Substitutions in a minibinder against the repressor NsrR

The binder covers a patch of NsrR, a bacterial helix-turn-helix transcriptional repressor, where helices lie beside strands and a loop rich in glycine and lysine. The helices present a mixture of aliphatic, polar and basic side chains. The 70-residue binder meets this surface mainly with its third and fourth helices.

Target sequence: MQLTSFTDYGLRSLIYLASKQGEICSIKEIAEYYNISLNHLVKVIHKLAQLGYISSSKGKGGGIRLASPPSSIKLGDIIEKLEPNMDIVECFNKDTNRCRITNSCQFKHFIKEASNAFIKTLNNYTLEDAINNKLI

Starting binder: GPNFDYEEIAEEVEDSEDEEAVLKKYYFKLKTNEDKDEFIEGMVEVLEEYGMDYPMIFLYKLREEDLRNQ

This is the structural model for those sequences.
Amino acid sequence: MQLTSFTDYGLRSLIYLASKQGEICSIKEIAEYYNISLNHLVKVIHKLAQLGYISSSKGKGGGIRLASPPSSIKLGDIIEKLEPNMDIVECFNKDTNRCRITNSCQFKHFIKEASNAFIKTLNNYTLEDAINNKLI
Amino acid sequence: GPNFDYEEIAEEVEDSEDEEAVLKKYYFKLKTNEDKDEFIEGMVEVLEEYGMDYPMIFLYKLREEDLRNQ
Repeated sequence: MQLTSFTDYGLRSLIYLASKQGEICSIKEIAEYYNISLNHLVKVIHKLAQLGYISSSKGKGGGIRLASPPSSIKLGDIIEKLEPNMDIVECFNKDTNRCRITNSCQFKHFIKEASNAFIKTLNNYTLEDAINNKLI
Repeated sequence: GPNFDYEEIAEEVEDSEDEEAVLKKYYFKLKTNEDKDEFIEGMVEVLEEYGMDYPMIFLYKLREEDLRNQ
């Protein structure tokens, strides 16, 4: 199981901004720091702004910054909101599901429980925890 | 594809009090999704040279809203 590059770059961008302690940063500096294509990163930054994780300032010389304290931002919430879907198995997606036993499948139930536990575990940690070297 | 001078558009955005209106004007002259995507990608590269992060973010917001309405 692997997170999408979209989610990965979203997490990296939030970690970068959190490490800057609320300072205004440029999209360019983040793209250069992580060696990410500008257009891909701007798509990610747009989504983060839409979700309320960052704010942007208008005008030449404006930029982006974290919109909330890092301690208020749970890691599992970030992943859940950025992943286009959490459909680990085909039968979670009603539009593309080809499984003939979906309605009676106990395996679907077990996998859903595991997916929920993944998010719940990450929600024990915040963005502040991610930028601290005190994580165990 | 689009036959716009992206640097002239970026200058118009820089000089405007309504950056979004300028970008919408050029964006909605385009008819195909391919031309719109090409415009945004090229426009973002030029806007970055001008240090204008907000218009770059706005272009992807505009594109997403446009796709939702199709």

All structures and binding effects here come from computed models of the complex and assessments of their interfaces, with nothing measured. Each mutant is compared with the parent sequence, meaning the best design so far, and its substitutions are carried forward only where stated.

The first mutant changes glutamate 14 to aspartate in the binder's first helix, where the glutamate forms a salt bridge with target Lys60. Predicted affinity is lower. Asp14 still makes the bridge, so the contacts do not explain the loss, although a shorter side chain may reach the lysine less comfortably.

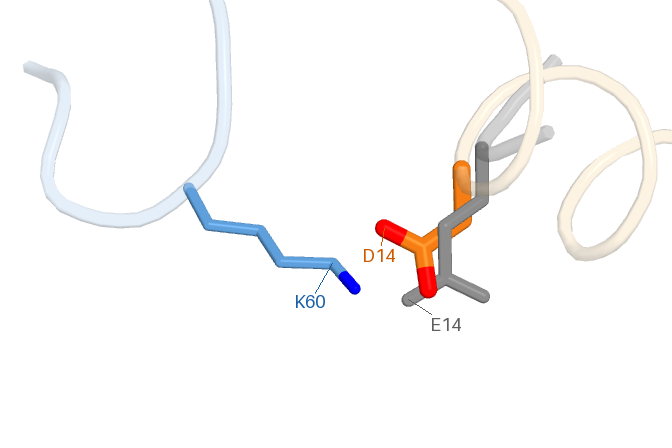
Glutamate 14 to aspartate beside target Lys60, with the old side chain in gray, the new one in orange and the target residue in blue. These views use one predicted model apiece and draw its polar contacts as dashes; the text goes by what most predictions agree on, which may be fewer bonds.

Arginine 68 to methionine alters a residue near the end of the fourth helix that has no consistent contact with the target. The substitution is predicted to be neutral. Methionine finds no steady partner either, which suggests that this position lies outside the working interface.

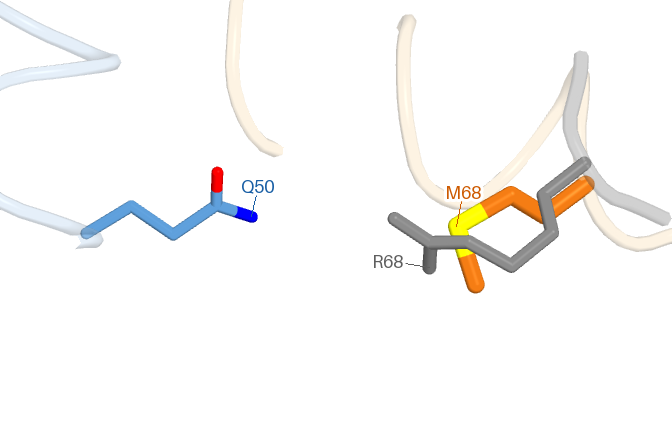
Arginine 68 to methionine, shown with target Gln50.

Lysine 61 to leucine replaces a fourth-helix side chain that rests against target His46. It is predicted to be strongly deleterious. Leucine also touches His46, so no lost partner accounts for the drop. A branched hydrocarbon may suit this polar spot less well than a flexible chain with a polar tip.

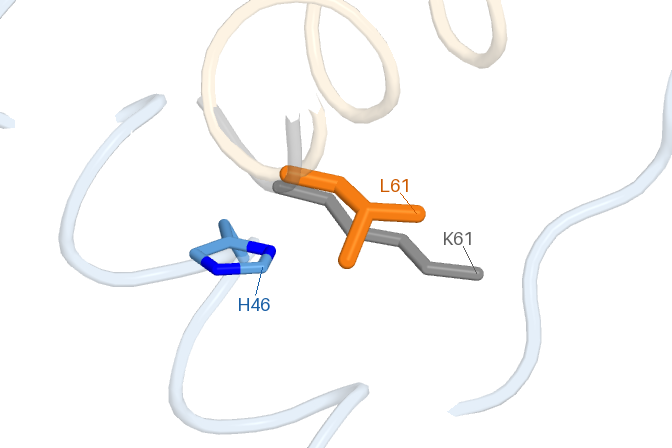
Lysine 61 to leucine next to target His46.

Arginine 68 to lysine keeps the positive charge at a position where the parent sequence has no steady partner. Predicted affinity is essentially unchanged. The lysine only grazes target Gln50, apparently too lightly to matter, and Arg68 stays.

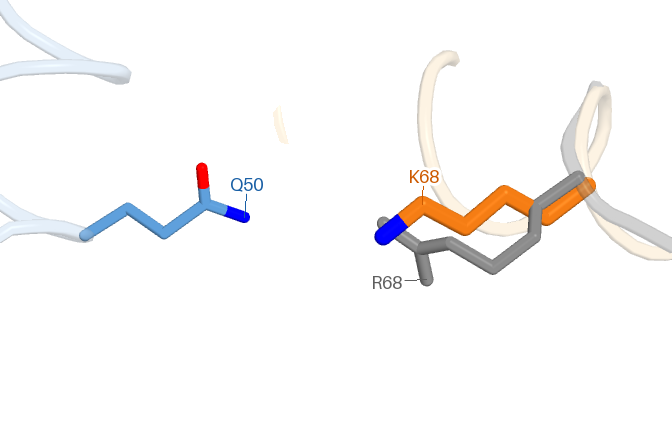
Arginine 68 to lysine, shown with target Gln50.

Lysine 61 to tyrosine puts an aromatic ring where the lysine leans on target His46. This is expected to hurt binding. Tyr61 lies against target His46 and Gln50 and hydrogen bonds to the Gln50 backbone, so added contacts need not mean a better interface. Its polar hydroxyl may be why it costs less than leucine.

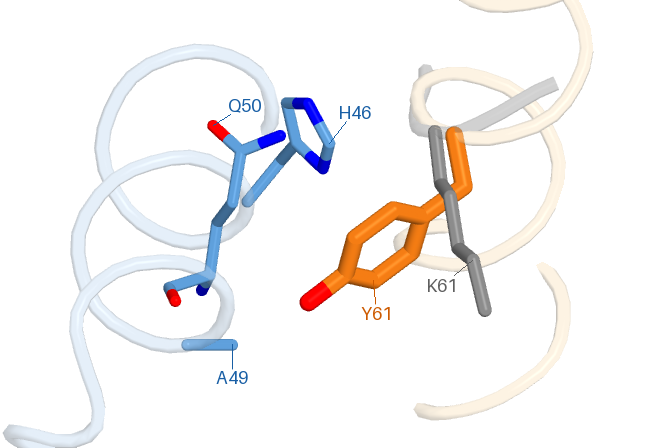
Lysine 61 to tyrosine among target His46, Ala49 and Gln50.

One turn along the same helix, glutamate 64 to leucine removes a carboxylate that hydrogen bonds to target His46 and Gln50. It is predicted to destabilize the complex severely. The binder can no longer be placed with confidence, so no new contacts can be read. Leucine's side chain cannot accept hydrogen bonds, and those of the glutamate probably anchor this end of the helix.

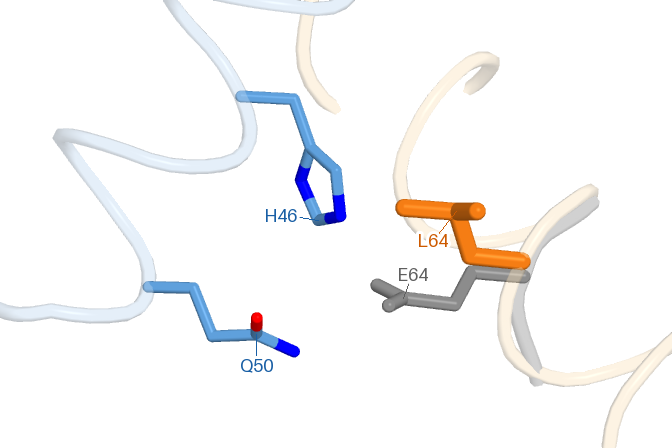
Glutamate 64 to leucine, laid onto the pose of the parent sequence, with target His46 and Gln50.

Isoleucine 57 to glutamate changes a fourth-helix residue nestled against target Ile27, Ile45 and His46. Predicted affinity is far lower, and again no reliable binding arrangement emerges. The likely cause is the price of stripping water from a carboxylate and pressing it against isoleucines, whose side chains offer nothing to satisfy a charge.

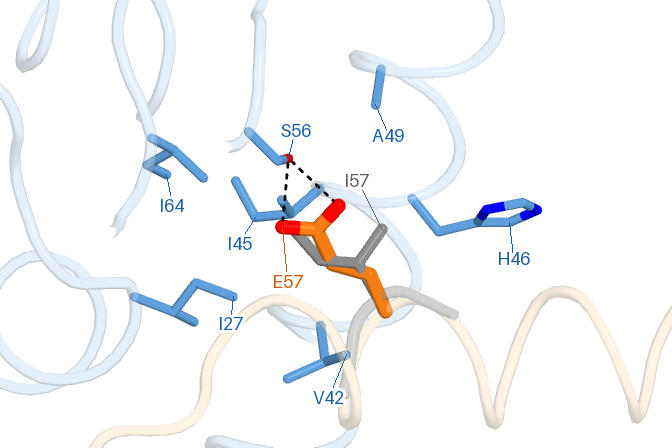
Isoleucine 57 to glutamate, with target residues including Ile27, Val42, Ile45 and His46.

Tyrosine 60 to phenylalanine deletes only a hydroxyl. The tyrosine, also in the fourth helix, hydrogen bonds to target Asn39 and lies across Val42, Lys43 and His46. The substitution is expected to hurt binding greatly. The ring keeps its packing, but the hydrogen bond disappears, and binder Glu41 and Val44 also lose hold of Asn39. In this setting the hydroxyl may help position Asn39 against the third helix.

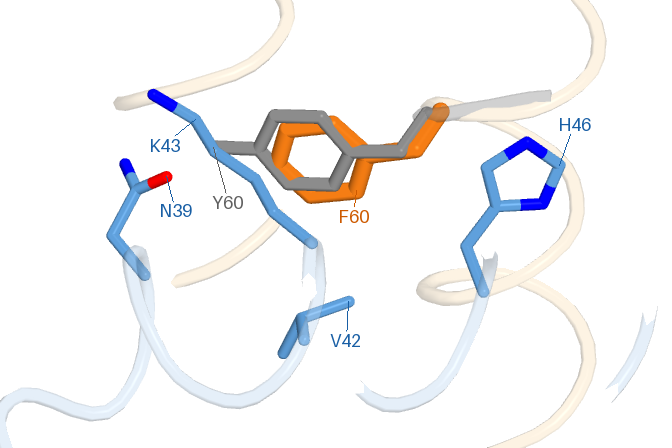
Tyrosine 60 to phenylalanine with target Asn39, Val42, Lys43 and His46.

Aspartate 53 to threonine acts at the start of the fourth helix, where the aspartate hydrogen bonds to the backbone of target Ile27 and touches both Ile27 and Gly63. A large destabilization of the complex is predicted. The binder docks differently, with Thr53 against target Val42 and His46 and hydrogen bonded to the histidine. This suggests that the aspartate's grip on the backbone helps set the binder's orientation.

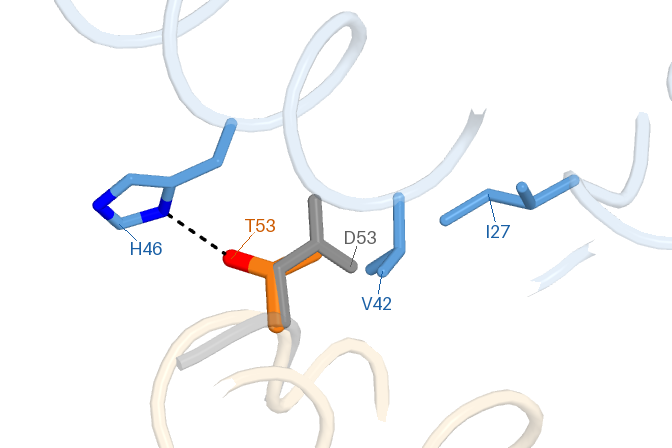
Aspartate 53 to threonine, with the parent binder laid onto the mutant's pose, near target Ile27, Val42 and His46.

The next mutant combines valine 44 to histidine with aspartate 53 to serine. Val44, in the third helix, sits against target Leu38 and Asn39, while Asp53 holds the Ile27 backbone. Together they are predicted to be highly deleterious, and the binder's placement becomes uncertain. Histidine may crowd Leu38, or serine may fall short of the backbone, but the two effects cannot be separated.

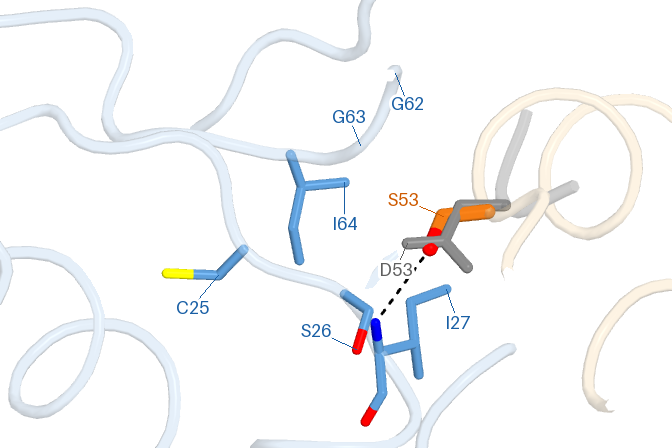
Aspartate 53 to serine, with target Cys25 through Ile27 and Gly62 through Ile64.

Aspartate 53 to glycine removes the side chain that meets target Ile27 and Gly63 altogether. Predicted affinity is lower. Glycine only brushes Ile27, and the salt bridge from binder Glu48 to target Lys28 is lost too. The penalty is milder than with threonine, perhaps because both give up the hydrogen bond to Ile27 but glycine adds no awkward branch.

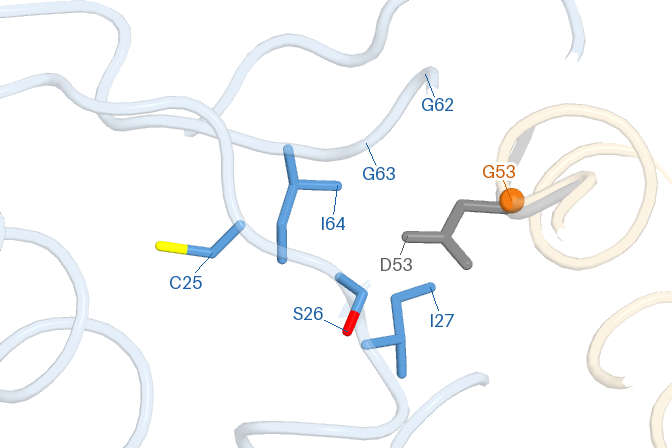
Aspartate 53 to glycine, with target residues including Ser26, Ile27 and Gly63.

Glutamate 41 to leucine changes a third-helix residue that touches target Asn39 and shares a backbone hydrogen bond with it. This is predicted to be beneficial, and Leu41 joins the parent sequence. Leucine still packs against Asn39, although the hydrogen bond and the bridge from binder Glu14 to target Lys60 are absent. The contacts do not explain the gain; leucine may simply be easier than a carboxylate to shield from water.

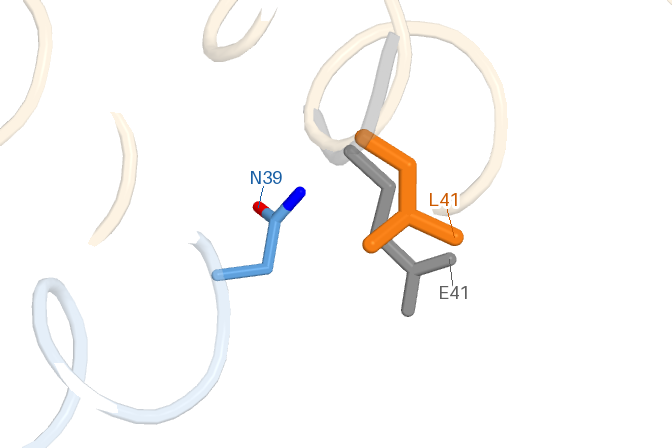
Glutamate 41 to leucine beside target Asn39.

Tyrosine 60 to methionine is paired with lysine 61 to glutamine. Both old residues touch target His46, and the tyrosine also reaches Asn39, Val42 and Lys43. The pair is predicted to be neutral and is not kept. Met60 preserves the packing without the Asn39 bond, and Gln61 hydrogen bonds to target His46 and Gln50. Binder Val44 loses Asn39, and binder Glu64 loses its bond to His46. Given the phenylalanine result, glutamine, methionine's flexibility or the presence of Leu41 may offset the missing hydroxyl.

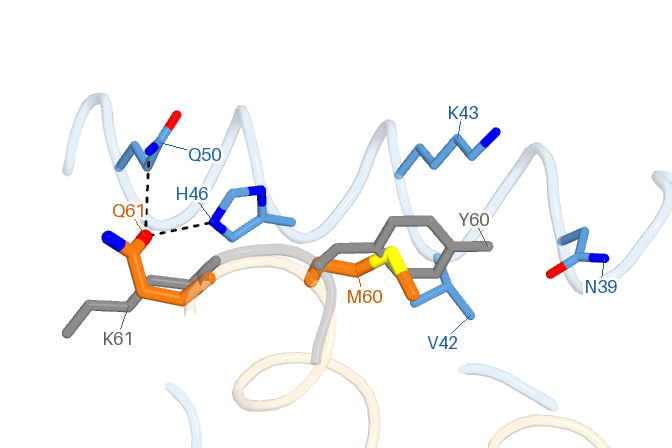
Tyrosine 60 to methionine and lysine 61 to glutamine, with target Asn39, Val42, Lys43, His46 and Gln50.

Tyrosine 54 to arginine replaces a ring early in the fourth helix that lies against target Lys58. Predicted affinity is much lower. The binder shifts, and Arg54 runs along target Ser56, Ser57 and Lys58, bringing its positive charge close to the lysine's. Repulsion between the two is a plausible cause.

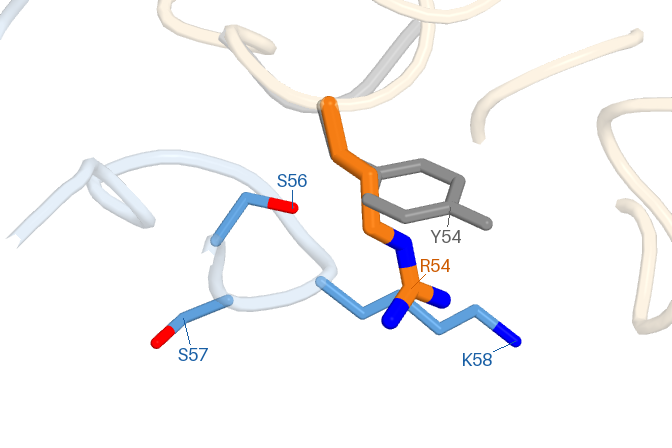
Tyrosine 54 to arginine with target Ser56, Ser57 and Lys58.

Aspartate 15 to lysine and glycine 42 to arginine alter the first and third helices at positions with no steady target contact. The combination is predicted to stabilize the complex, and both are carried forward. Neither new residue has a steady partner, yet binder Glu14 regains target Lys60, binder Glu19 hydrogen bonds to the backbone of target Gly59, and binder Gly51 pairs backbone to backbone with target Gly61. The effect seems indirect, perhaps a small adjustment of the binder's helices, and neither substitution can be credited alone.

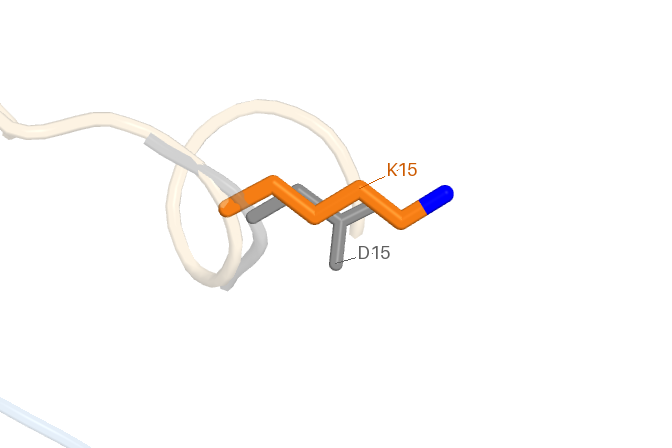
Aspartate 15 to lysine, with no target residue near enough to be drawn.

Glutamate 14 to tyrosine comes with methionine 52 to aspartate. Both old residues engage target Lys60, the glutamate by a salt bridge and the methionine by packing from the loop before the fourth helix. The pair is expected to hurt binding badly. Tyr14 meets Lys60 through packing and a backbone hydrogen bond, Asp52 bonds to the backbone of target Gly59, and binder Asp53 gains target Ser26. However, binder Glu19 loses Gly59, and binder Tyr54 loses its contact with target Ser56 and Ser57. Asp52 may displace Glu19, though either substitution could be responsible.

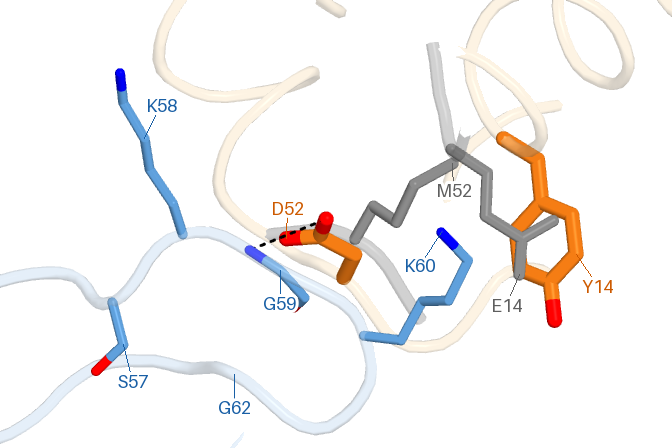
Methionine 52 to aspartate and glutamate 14 to tyrosine, with target Ser57 through Lys60 and Gly62.

Glutamate 48 to tryptophan changes a third-helix residue that touches target Lys28 and Leu38 and forms a salt bridge with the lysine. It is predicted to be strongly deleterious. The indole spreads over target Ile27, Lys28, Ala31 and Leu38, while binder Leu41 and Val44 part from Asn39 and binder Gly51 loses its bond to Gly61. The bulky ring probably wedges the surfaces apart.

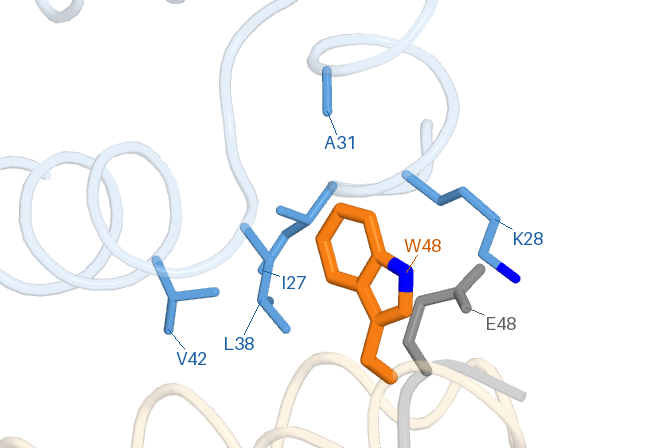
Glutamate 48 to tryptophan among target Ile27, Lys28, Ala31, Leu38 and Val42.

Glutamate 48 to alanine puts a methyl group in place of the same side chain, with its bridge to target Lys28 and its contact with Leu38. Predicted affinity is higher, and Ala48 is kept. Alanine still touches Lys28, while binder Asp53 gains target Ser26 and binder Met56 gains Leu38. A small residue may let the binder settle closer, consistent with the tryptophan result. Neighboring binder Glu49 forms a salt bridge with Lys28 in this model, so the lysine still has an acidic partner.

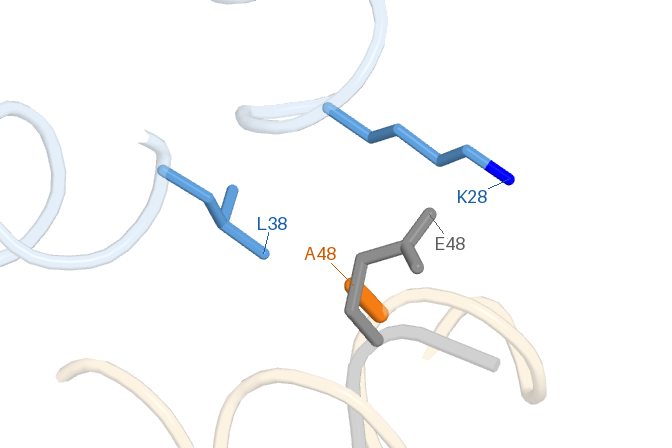
Glutamate 48 to alanine with target Lys28 and Leu38.

The best design of the series carries Lys15, Leu41, Arg42 and Ala48. Its predicted affinity is far higher than that of the starting binder, and its interface is modelled with confidence.

Final binder: GPNFDYEEIAEEVEKSEDEEAVLKKYYFKLKTNEDKDEFILRMVEVLAEYGMDYPMIFLYKLREEDLRNQ

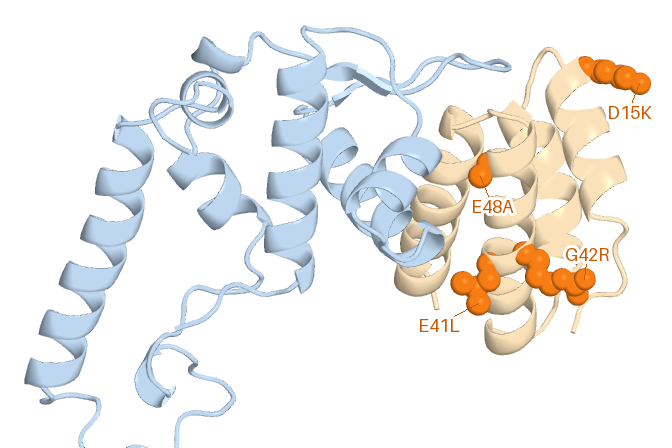
The whole final complex, with the target in pale blue, the binder in pale orange and the side chains that differ from the start as orange spheres.

The predictions favor a binder whose fourth helix offers a hydrophobic center with polar anchors on either side. Met56 and Ile57 cover the target's Ile27, Leu38, Val42 and Ile45, and a negative charge at 57 is strongly disfavored. Aspartate at 53 holds the target's Ile27 backbone, and glutamate at 64 holds its His46 and Gln50. Tyrosine at 60 and lysine at 61 suit the surface around target His46. Methionine with glutamine does about as well there, whereas phenylalanine at 60, or leucine or tyrosine at 61, does not.

On the third helix, the favored arrangement has leucine at 41 and valine at 44 beside target Asn39, with a small side chain at 48. Toward the target's lysine-rich loop, the models prefer keeping binder Glu14, Met52 and Tyr54, and they favor Lys15 and Arg42 as a pair away from the contact surface. Position 68 appears tolerant. The changes to avoid, according to these predictions, are a positive charge beside target Lys58, bulk at binder position 48, and the loss of either acidic anchor.